# Designing a helical minibinder against phloem protein 2

Target, phloem protein 2 (possibly a single domain of it): MGQLEVYVVEGKNIKDTDIAGQADPYVELWFEQNKKKRTEARNNTLTPVWDTRFRFPVNPASDKILHLRLSDDDVGADEVIGKVDLDISNIYKDLYEEKWVHLPAKNQTSDGEIRLVLEYFP

Starting binder, 84 residues: NEEERFRENMRKFFFIERVAEYVYNKIMAKGKLTEKDYEFLEKLGELLIEFIEEYSKAPPEDKEEVLEKYGKELKELAMEYLSQ

The site lay mostly on the target's strands and offered nonpolar surface (Y7, L95, Y96, F121, P122) alongside charged groups (E5, R53, E98, R115, E119). On the binder's first helix, E8, R11 and R18 formed salt bridges, K12, F15, V19 and Y22 packed against the target, and Y22 and K26 hydrogen-bonded to its backbone. The third helix contributed K75, M79 and L82.

All structures and binding effects here were computed from models, and none was measured. Each variant was built on and compared with the parent sequence, the best design up to that point. Changes always refer to binder positions.

## K26F/M79Y

The prediction for K26F/M79Y was a large drop in binding. Binder K26, on the first helix, had hydrogen-bonded to the backbone of target P122, whereas phenylalanine has no side-chain donor and found no steady contact. On the third helix, Y79 kept methionine's packing on P122 and also reached target L95 and the backbone of Y92. The lost bond or the stiffer, bulkier ring may have been responsible. Neither change was kept.

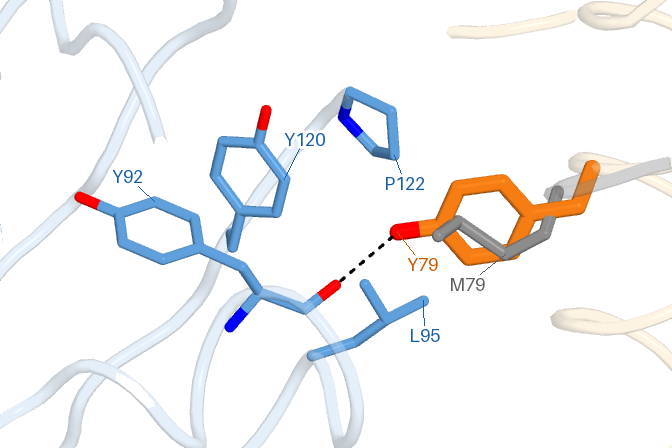
M79Y beside target Y92, L95, Y120 and P122, with the old side chain gray, the new one orange and target residues blue. Throughout, dashed lines are the polar contacts of just the one model drawn; the text goes by what most predictions agree on, which may be fewer bonds.

## L48M/K75A

With L48M/K75A, predicted affinity improved. Binder K75 had lain against target D94 and L95, while the much shorter alanine touched only L95. Position 48, on the second helix, had no steady target contact as either residue, and binder Y22 lost its hydrogen bond to the backbone of target F121. Fewer contacts do not readily explain a gain, although a small side chain at 75 may have let the third helix settle more comfortably. This variant became the parent sequence.

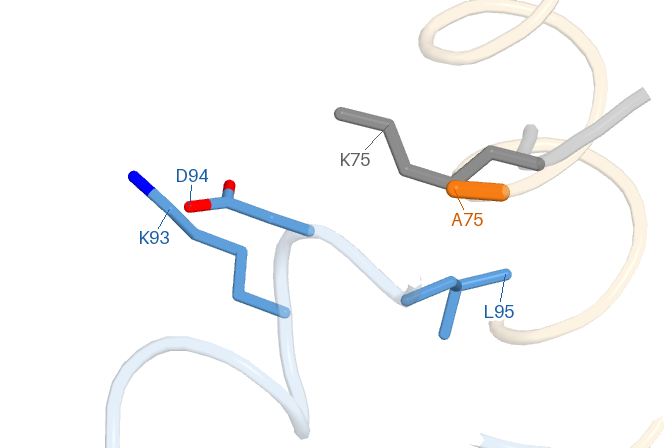
K75A beside target K93, D94 and L95.

## E8N/F15N

The E8N/F15N variant was predicted to fall far short of the parent sequence, and it could not be placed on the target with confidence. Binder E8 had formed a salt bridge with target R115, and F15 had packed among target L95, Y96, E119 and F121. Asparagine offers neither the charge nor the broad nonpolar face, so either loss could have contributed. The parent sequence stayed.

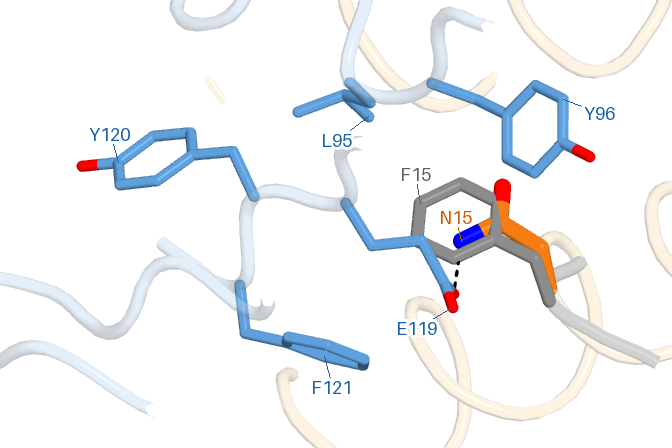
F15N with target L95, Y96, E119, Y120 and F121.

## E8R/V19L

For E8R/V19L, modelled binding went up. Binder E8 had paired with target R115 but also sat against the like-charged target E98. Arginine packed on E98 without that repulsion, and binder E4 took over the bridge to R115. L19, like the shorter valine, packed on target F121.

Binder K12 gained a backbone hydrogen bond with target Y96, and Y22 recovered its bond to the F121 backbone, while K26 lost its bond to P122. Better charge matching and a snugger nonpolar fit were both plausible causes. Both changes were carried into the new parent sequence.

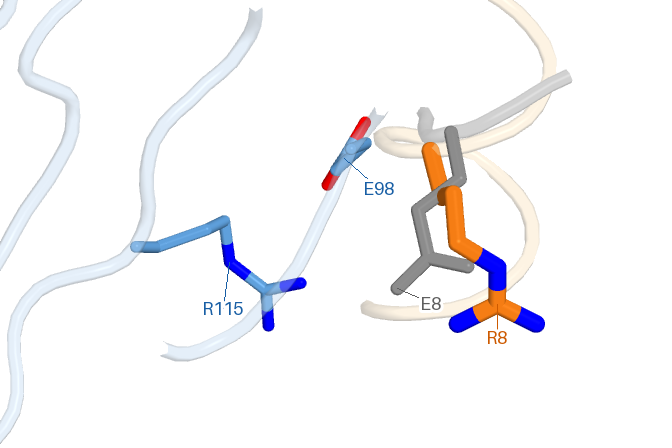
E8R beside target E98 and R115.

## E21A/G71I

Predicted affinity was maintained with E21A/G71I. Position 21 made no steady target contact before or after. On the third helix, isoleucine reached target Y96, which glycine had not, but the binder lost the E4 bridge to target R115, R8's packing on E98 and K12's bond to Y96. The extra nonpolar contact brought no net benefit, and the variant was set aside.

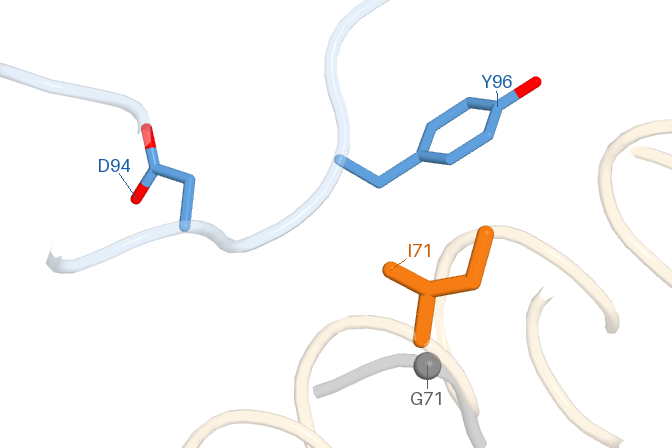
G71I beside target D94 and Y96.

## V23L/G71I

The V23L/G71I variant was expected to perform like the parent sequence, which was retained. Binder I71 again packed on target Y96, and L23 grazed target P122, where valine had made no steady contact. With two different partner changes, then, filling the space beside position 71 had appeared tolerable without being useful.

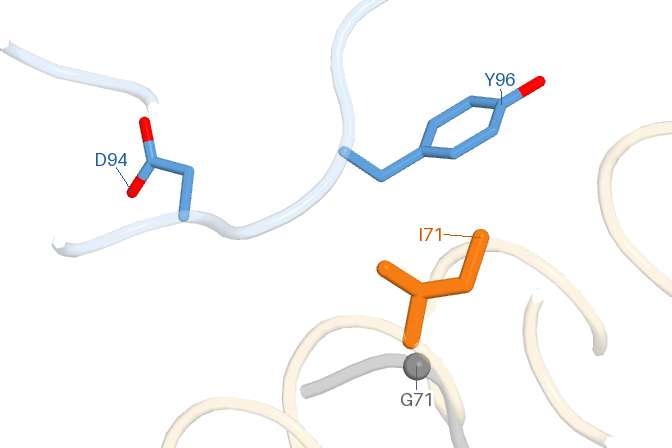
G71I in this variant, with target D94 and Y96.

## K12Y/Y22W

Computed binding stayed level with K12Y/Y22W. Binder Y12 reproduced lysine's packing and backbone hydrogen bond with target Y96, suggesting that positive charge was dispensable there. W22 still packed on target F121 and bonded to the P122 backbone, although it lacked tyrosine's bond to F121 and packing on P122. Tryptophan, also an aromatic donor, seemed an adequate substitute, but neither change was adopted.

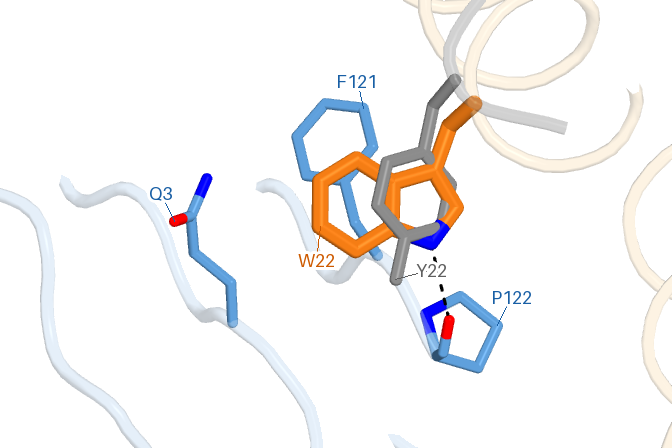
Y22W beside target Q3, F121 and P122.

## K12R/L82M

K12R/L82M left predicted affinity about where it had been. Binder R12 packed on target Y96 but lacked the backbone hydrogen bond. On the third helix, M82 covered target P122 as leucine had. Both changes preserved the general character of the side chain, which probably explained the tolerance. The parent sequence was unchanged.

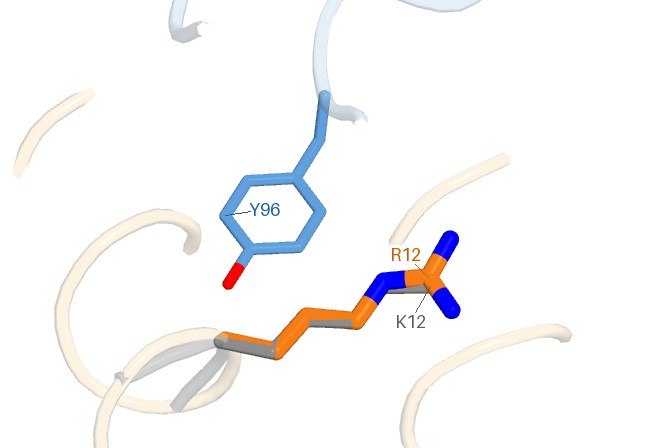
K12R beside target Y96.

## E4F/R11Y

In the models, E4F/R11Y underperformed the parent sequence and was dropped. Binder F4 merely packed on target R115, where glutamate had formed a salt bridge. Y11 kept arginine's contact with target Y7 and added V117, but gave up the salt bridge to target E98. Because the bridge from E4 had also vanished in variants that held level, the loss at position 11 was the likelier cause.

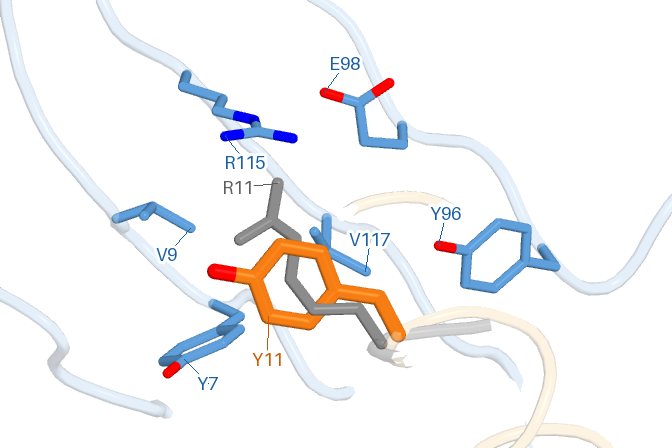
R11Y among target Y7, V9, Y96, E98, R115 and V117.

## R18K/L82Y

The prediction for R18K/L82Y was essentially flat binding. Binder K18 preserved arginine's salt bridge to target E119 and packing on F121, still sat near the like-charged R53, and added a bridge to target E5. Y82 kept leucine's packing on target P122 and added a hydrogen bond to its backbone. Either long, positive side chain apparently suited position 18, but the variant was not carried forward.

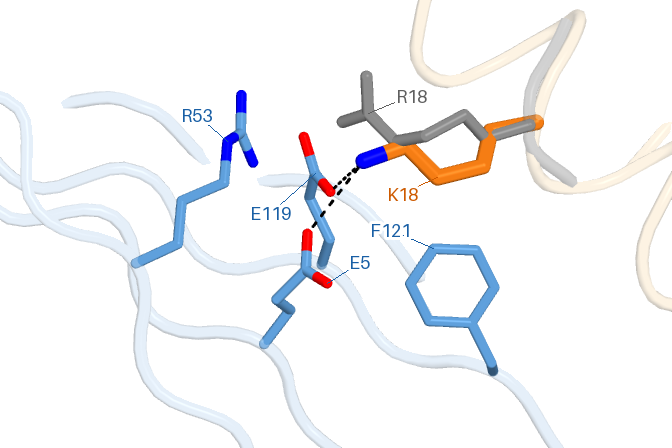
R18K with target E5, R53, E119 and F121.

## R8H/R18Q

Predicted affinity worsened with R8H/R18Q, so the parent sequence stayed. Binder H8 still packed on target E98 and added a hydrogen bond to it. Q18 kept the packing on target F121 and escaped the repulsion from R53, but lost the salt bridge to E119. Both changes removed positive charge beside a target glutamate, a plausible cost that could not be assigned to either alone.

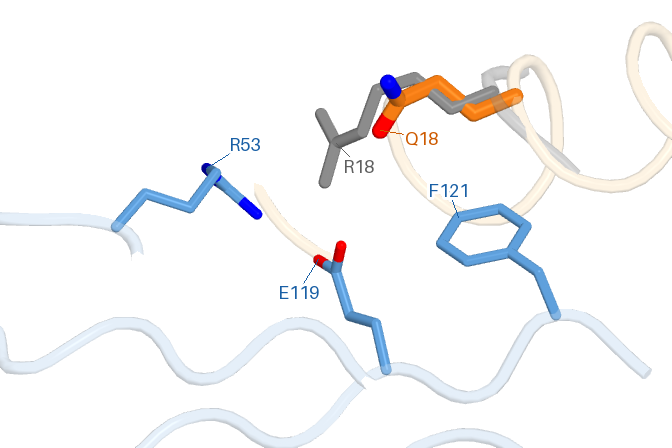
R18Q with target R53, E119 and F121.

## L19I/A75Y

The L19I/A75Y variant was predicted to bind far less well than the parent sequence and was discarded. Binder I19 packed on target F121 as leucine had. Y75 kept alanine's contact with target L95 and added packing and a backbone hydrogen bond with K93. These contacts did not explain the drop. Crowding at 75 would fit the earlier gain with alanine, although isoleucine, which branches closer to the backbone, may also have fitted poorly.

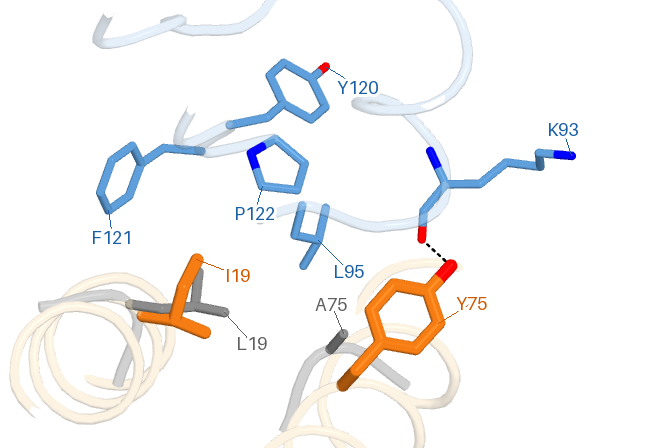
L19I/A75Y with target K93, L95, Y120, F121 and P122.

## K12R/F15L

For K12R/F15L, modelled binding fell sharply, and the variant was not kept. Binder R12 again packed on target Y96 without the backbone bond. L15 touched target Y7, Y96 and E119 but lost phenylalanine's contacts with L95 and F121. Since K12R had been tolerated alongside L82M, the evidence pointed to F15L. Nonpolar character alone was apparently insufficient without the reach of a flat ring.

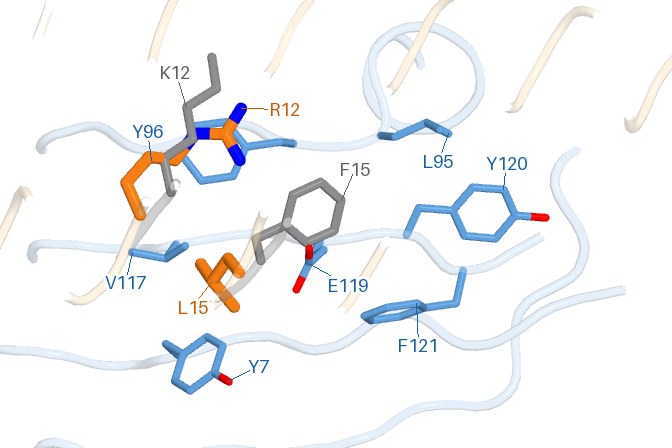
K12R/F15L with target Y7, L95, Y96, V117, E119, Y120 and F121.

## F15Y/L19D

Expected affinity was much worse with F15Y/L19D, and the models found no reliable binding arrangement. Binder F15 and L19, a helical turn apart, had both packed on target F121. Tyrosine added a hydroxyl to this nonpolar cluster and aspartate added a charge, and both groups are costly to remove from water. Whether tyrosine alone would have fitted remained unknown. The parent sequence stayed.

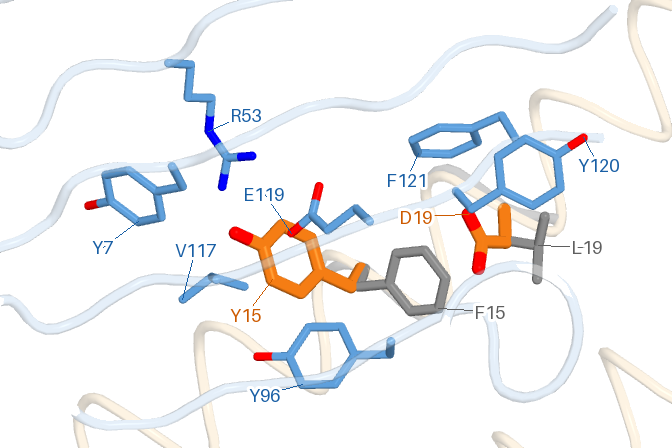
F15Y/L19D laid onto the earlier design's pose, with target Y7, R53, Y96, V117, E119, Y120 and F121.

## F6K/G45T

The F6K/G45T variant was predicted to match the parent sequence, and did not replace it. Neither position 6 on the first helix nor position 45 on the second contacted the target steadily, before or after. The bridge between binder E4 and target R115 disappeared even here, again suggesting that it was fragile and contributed little.

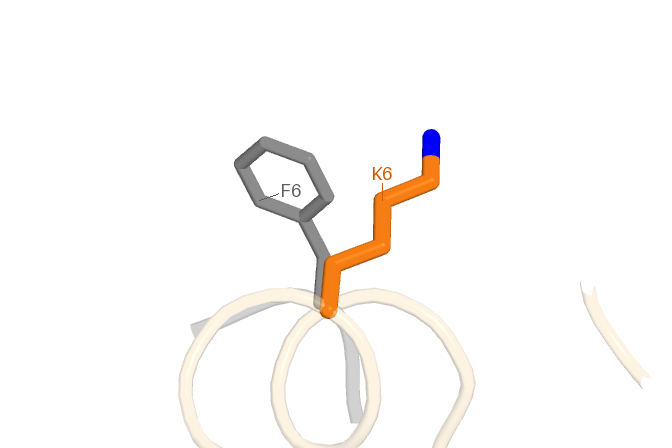
F6K, with no target residue close enough to be drawn.

## R8A/F15S

Computed binding dropped steeply with R8A/F15S, which was rejected. Binder A8 only brushed target E98, where arginine had packed. S15 touched target Y96 and hydrogen-bonded to E119, but reached neither L95 nor F121, and binder L19 shifted from F121 to L95. A small polar side chain probably could not replace the ring's packing, though the shortening at position 8 may have added to the loss.

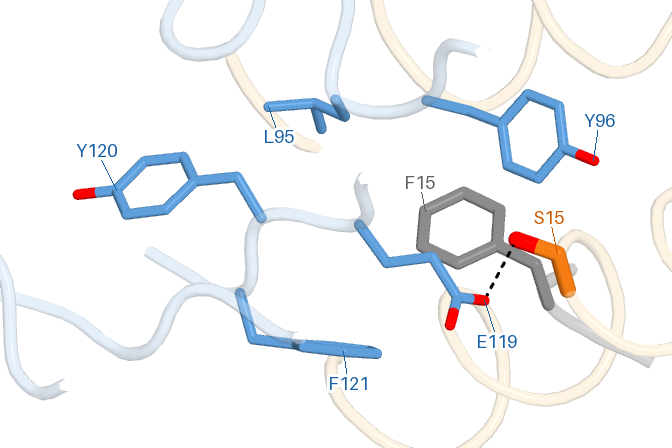
F15S with target L95, Y96, E119, Y120 and F121.

## R8Q/R18W

With R8Q/R18W, predicted affinity worsened greatly, and the parent sequence remained. Binder Q8 still packed on target E98, but without a positive charge. W18 packed on target R53 and F121 and lost the salt bridge to E119. Alongside the lysine and glutamine variants, this suggested that position 18 needed charge more than bulk, although both neutral replacements had come with a change at position 8.

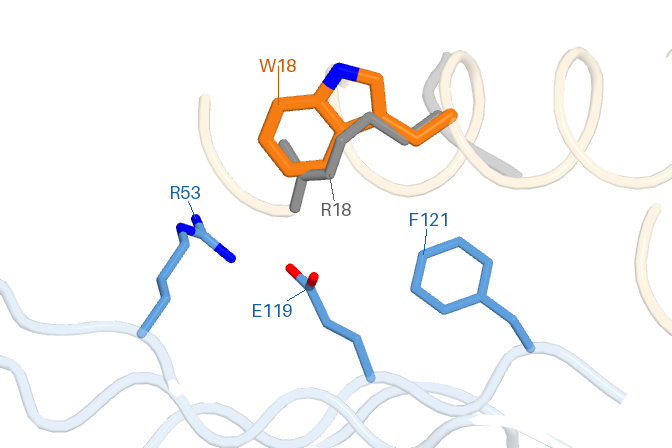
R18W with target R53, E119 and F121.

## K12E/F15E

The K12E/F15E variant was computed to trail the parent sequence by a wide margin and was dropped. The models could not settle on a bound position. Binder K12 and F15 had both packed on target Y96. A glutamate at 15 would have placed negative charge in largely nonpolar surroundings and next to target E119, a likely double penalty. The share due to K12E was unclear.

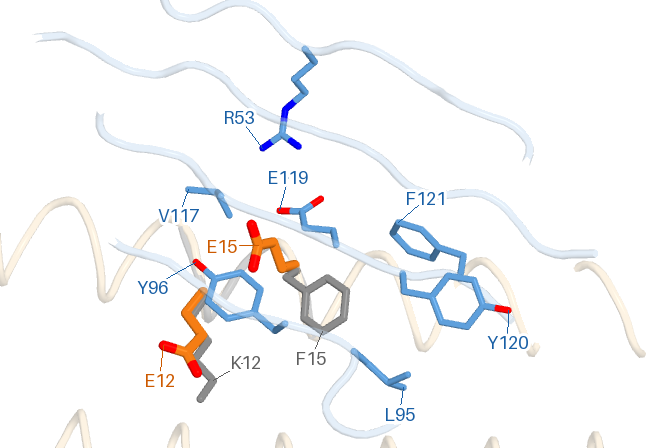
K12E/F15E laid onto the earlier design's pose, with target R53, L95, Y96, V117, E119, Y120 and F121.

## E4Y/F15H

The prediction for E4Y/F15H was weaker binding, so it was not adopted. Binder Y4 traded the salt bridge with target R115 for glancing contacts with target E10, W100 and R115. H15 packed on target Y96 and E119 and hydrogen-bonded to the latter, but lost L95 and F121. The decline was milder than in the other variants at position 15, perhaps because histidine retained a flat ring, albeit a smaller and more polar one.

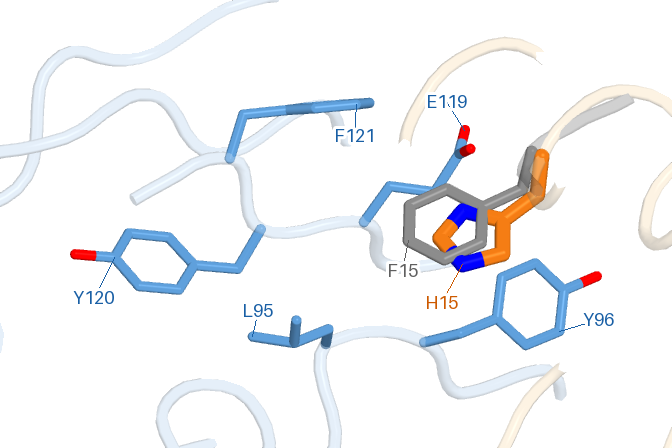
F15H with target L95, Y96, E119, Y120 and F121.

## The resulting design

The best design combined E8R/V19L with L48M/K75A. It was predicted to bind far better than the starting binder, with a confidently modelled interface.

Final binder: NEEERFRRNMRKFFFIERLAEYVYNKIMAKGKLTEKDYEFLEKLGELMIEFIEEYSKAPPEDKEEVLEKYGKELAELAMEYLSQ

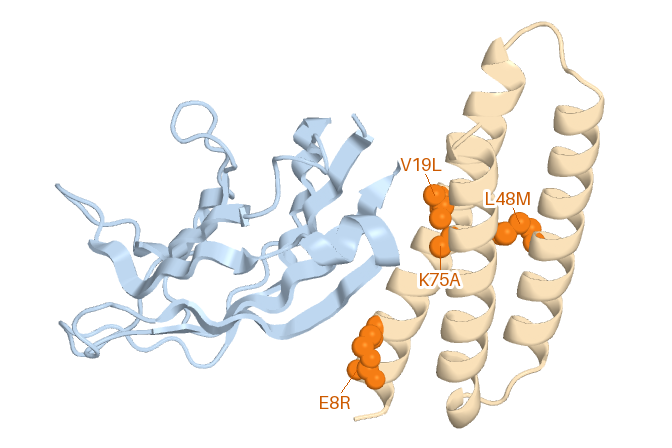
The whole final complex, with the target pale blue, the binder pale orange and side chains that differ from the start as orange spheres.

## What the predictions favor against this target

The predictions favored a nonpolar center built on binder F15, spanning target L95, Y96 and F121, with L19 beside it on F121. Every variant that replaced F15 fared worse, although each carried a second change. An aromatic donor at 22, tyrosine or tryptophan, suited the target's F121 and P122, with binder M79 and a leucine, methionine or tyrosine at 82 covering P122.

Around that center, the models favored positive side chains facing the target's glutamates: arginine at 8 and 11 near E98, and arginine or lysine at 18 near E119. Position 12 accepted lysine, arginine or tyrosine against target Y96, and alanine was the preferred residue at 75 beside target L95.

They disfavored smaller or polar residues at 15, negative charge in the nonpolar cluster, and swapping the positive charges for neutral groups. Bulky rings at 75 or 79 and phenylalanine at 26 also appeared only in much poorer variants. Added contacts at the margins did not by themselves improve predicted binding.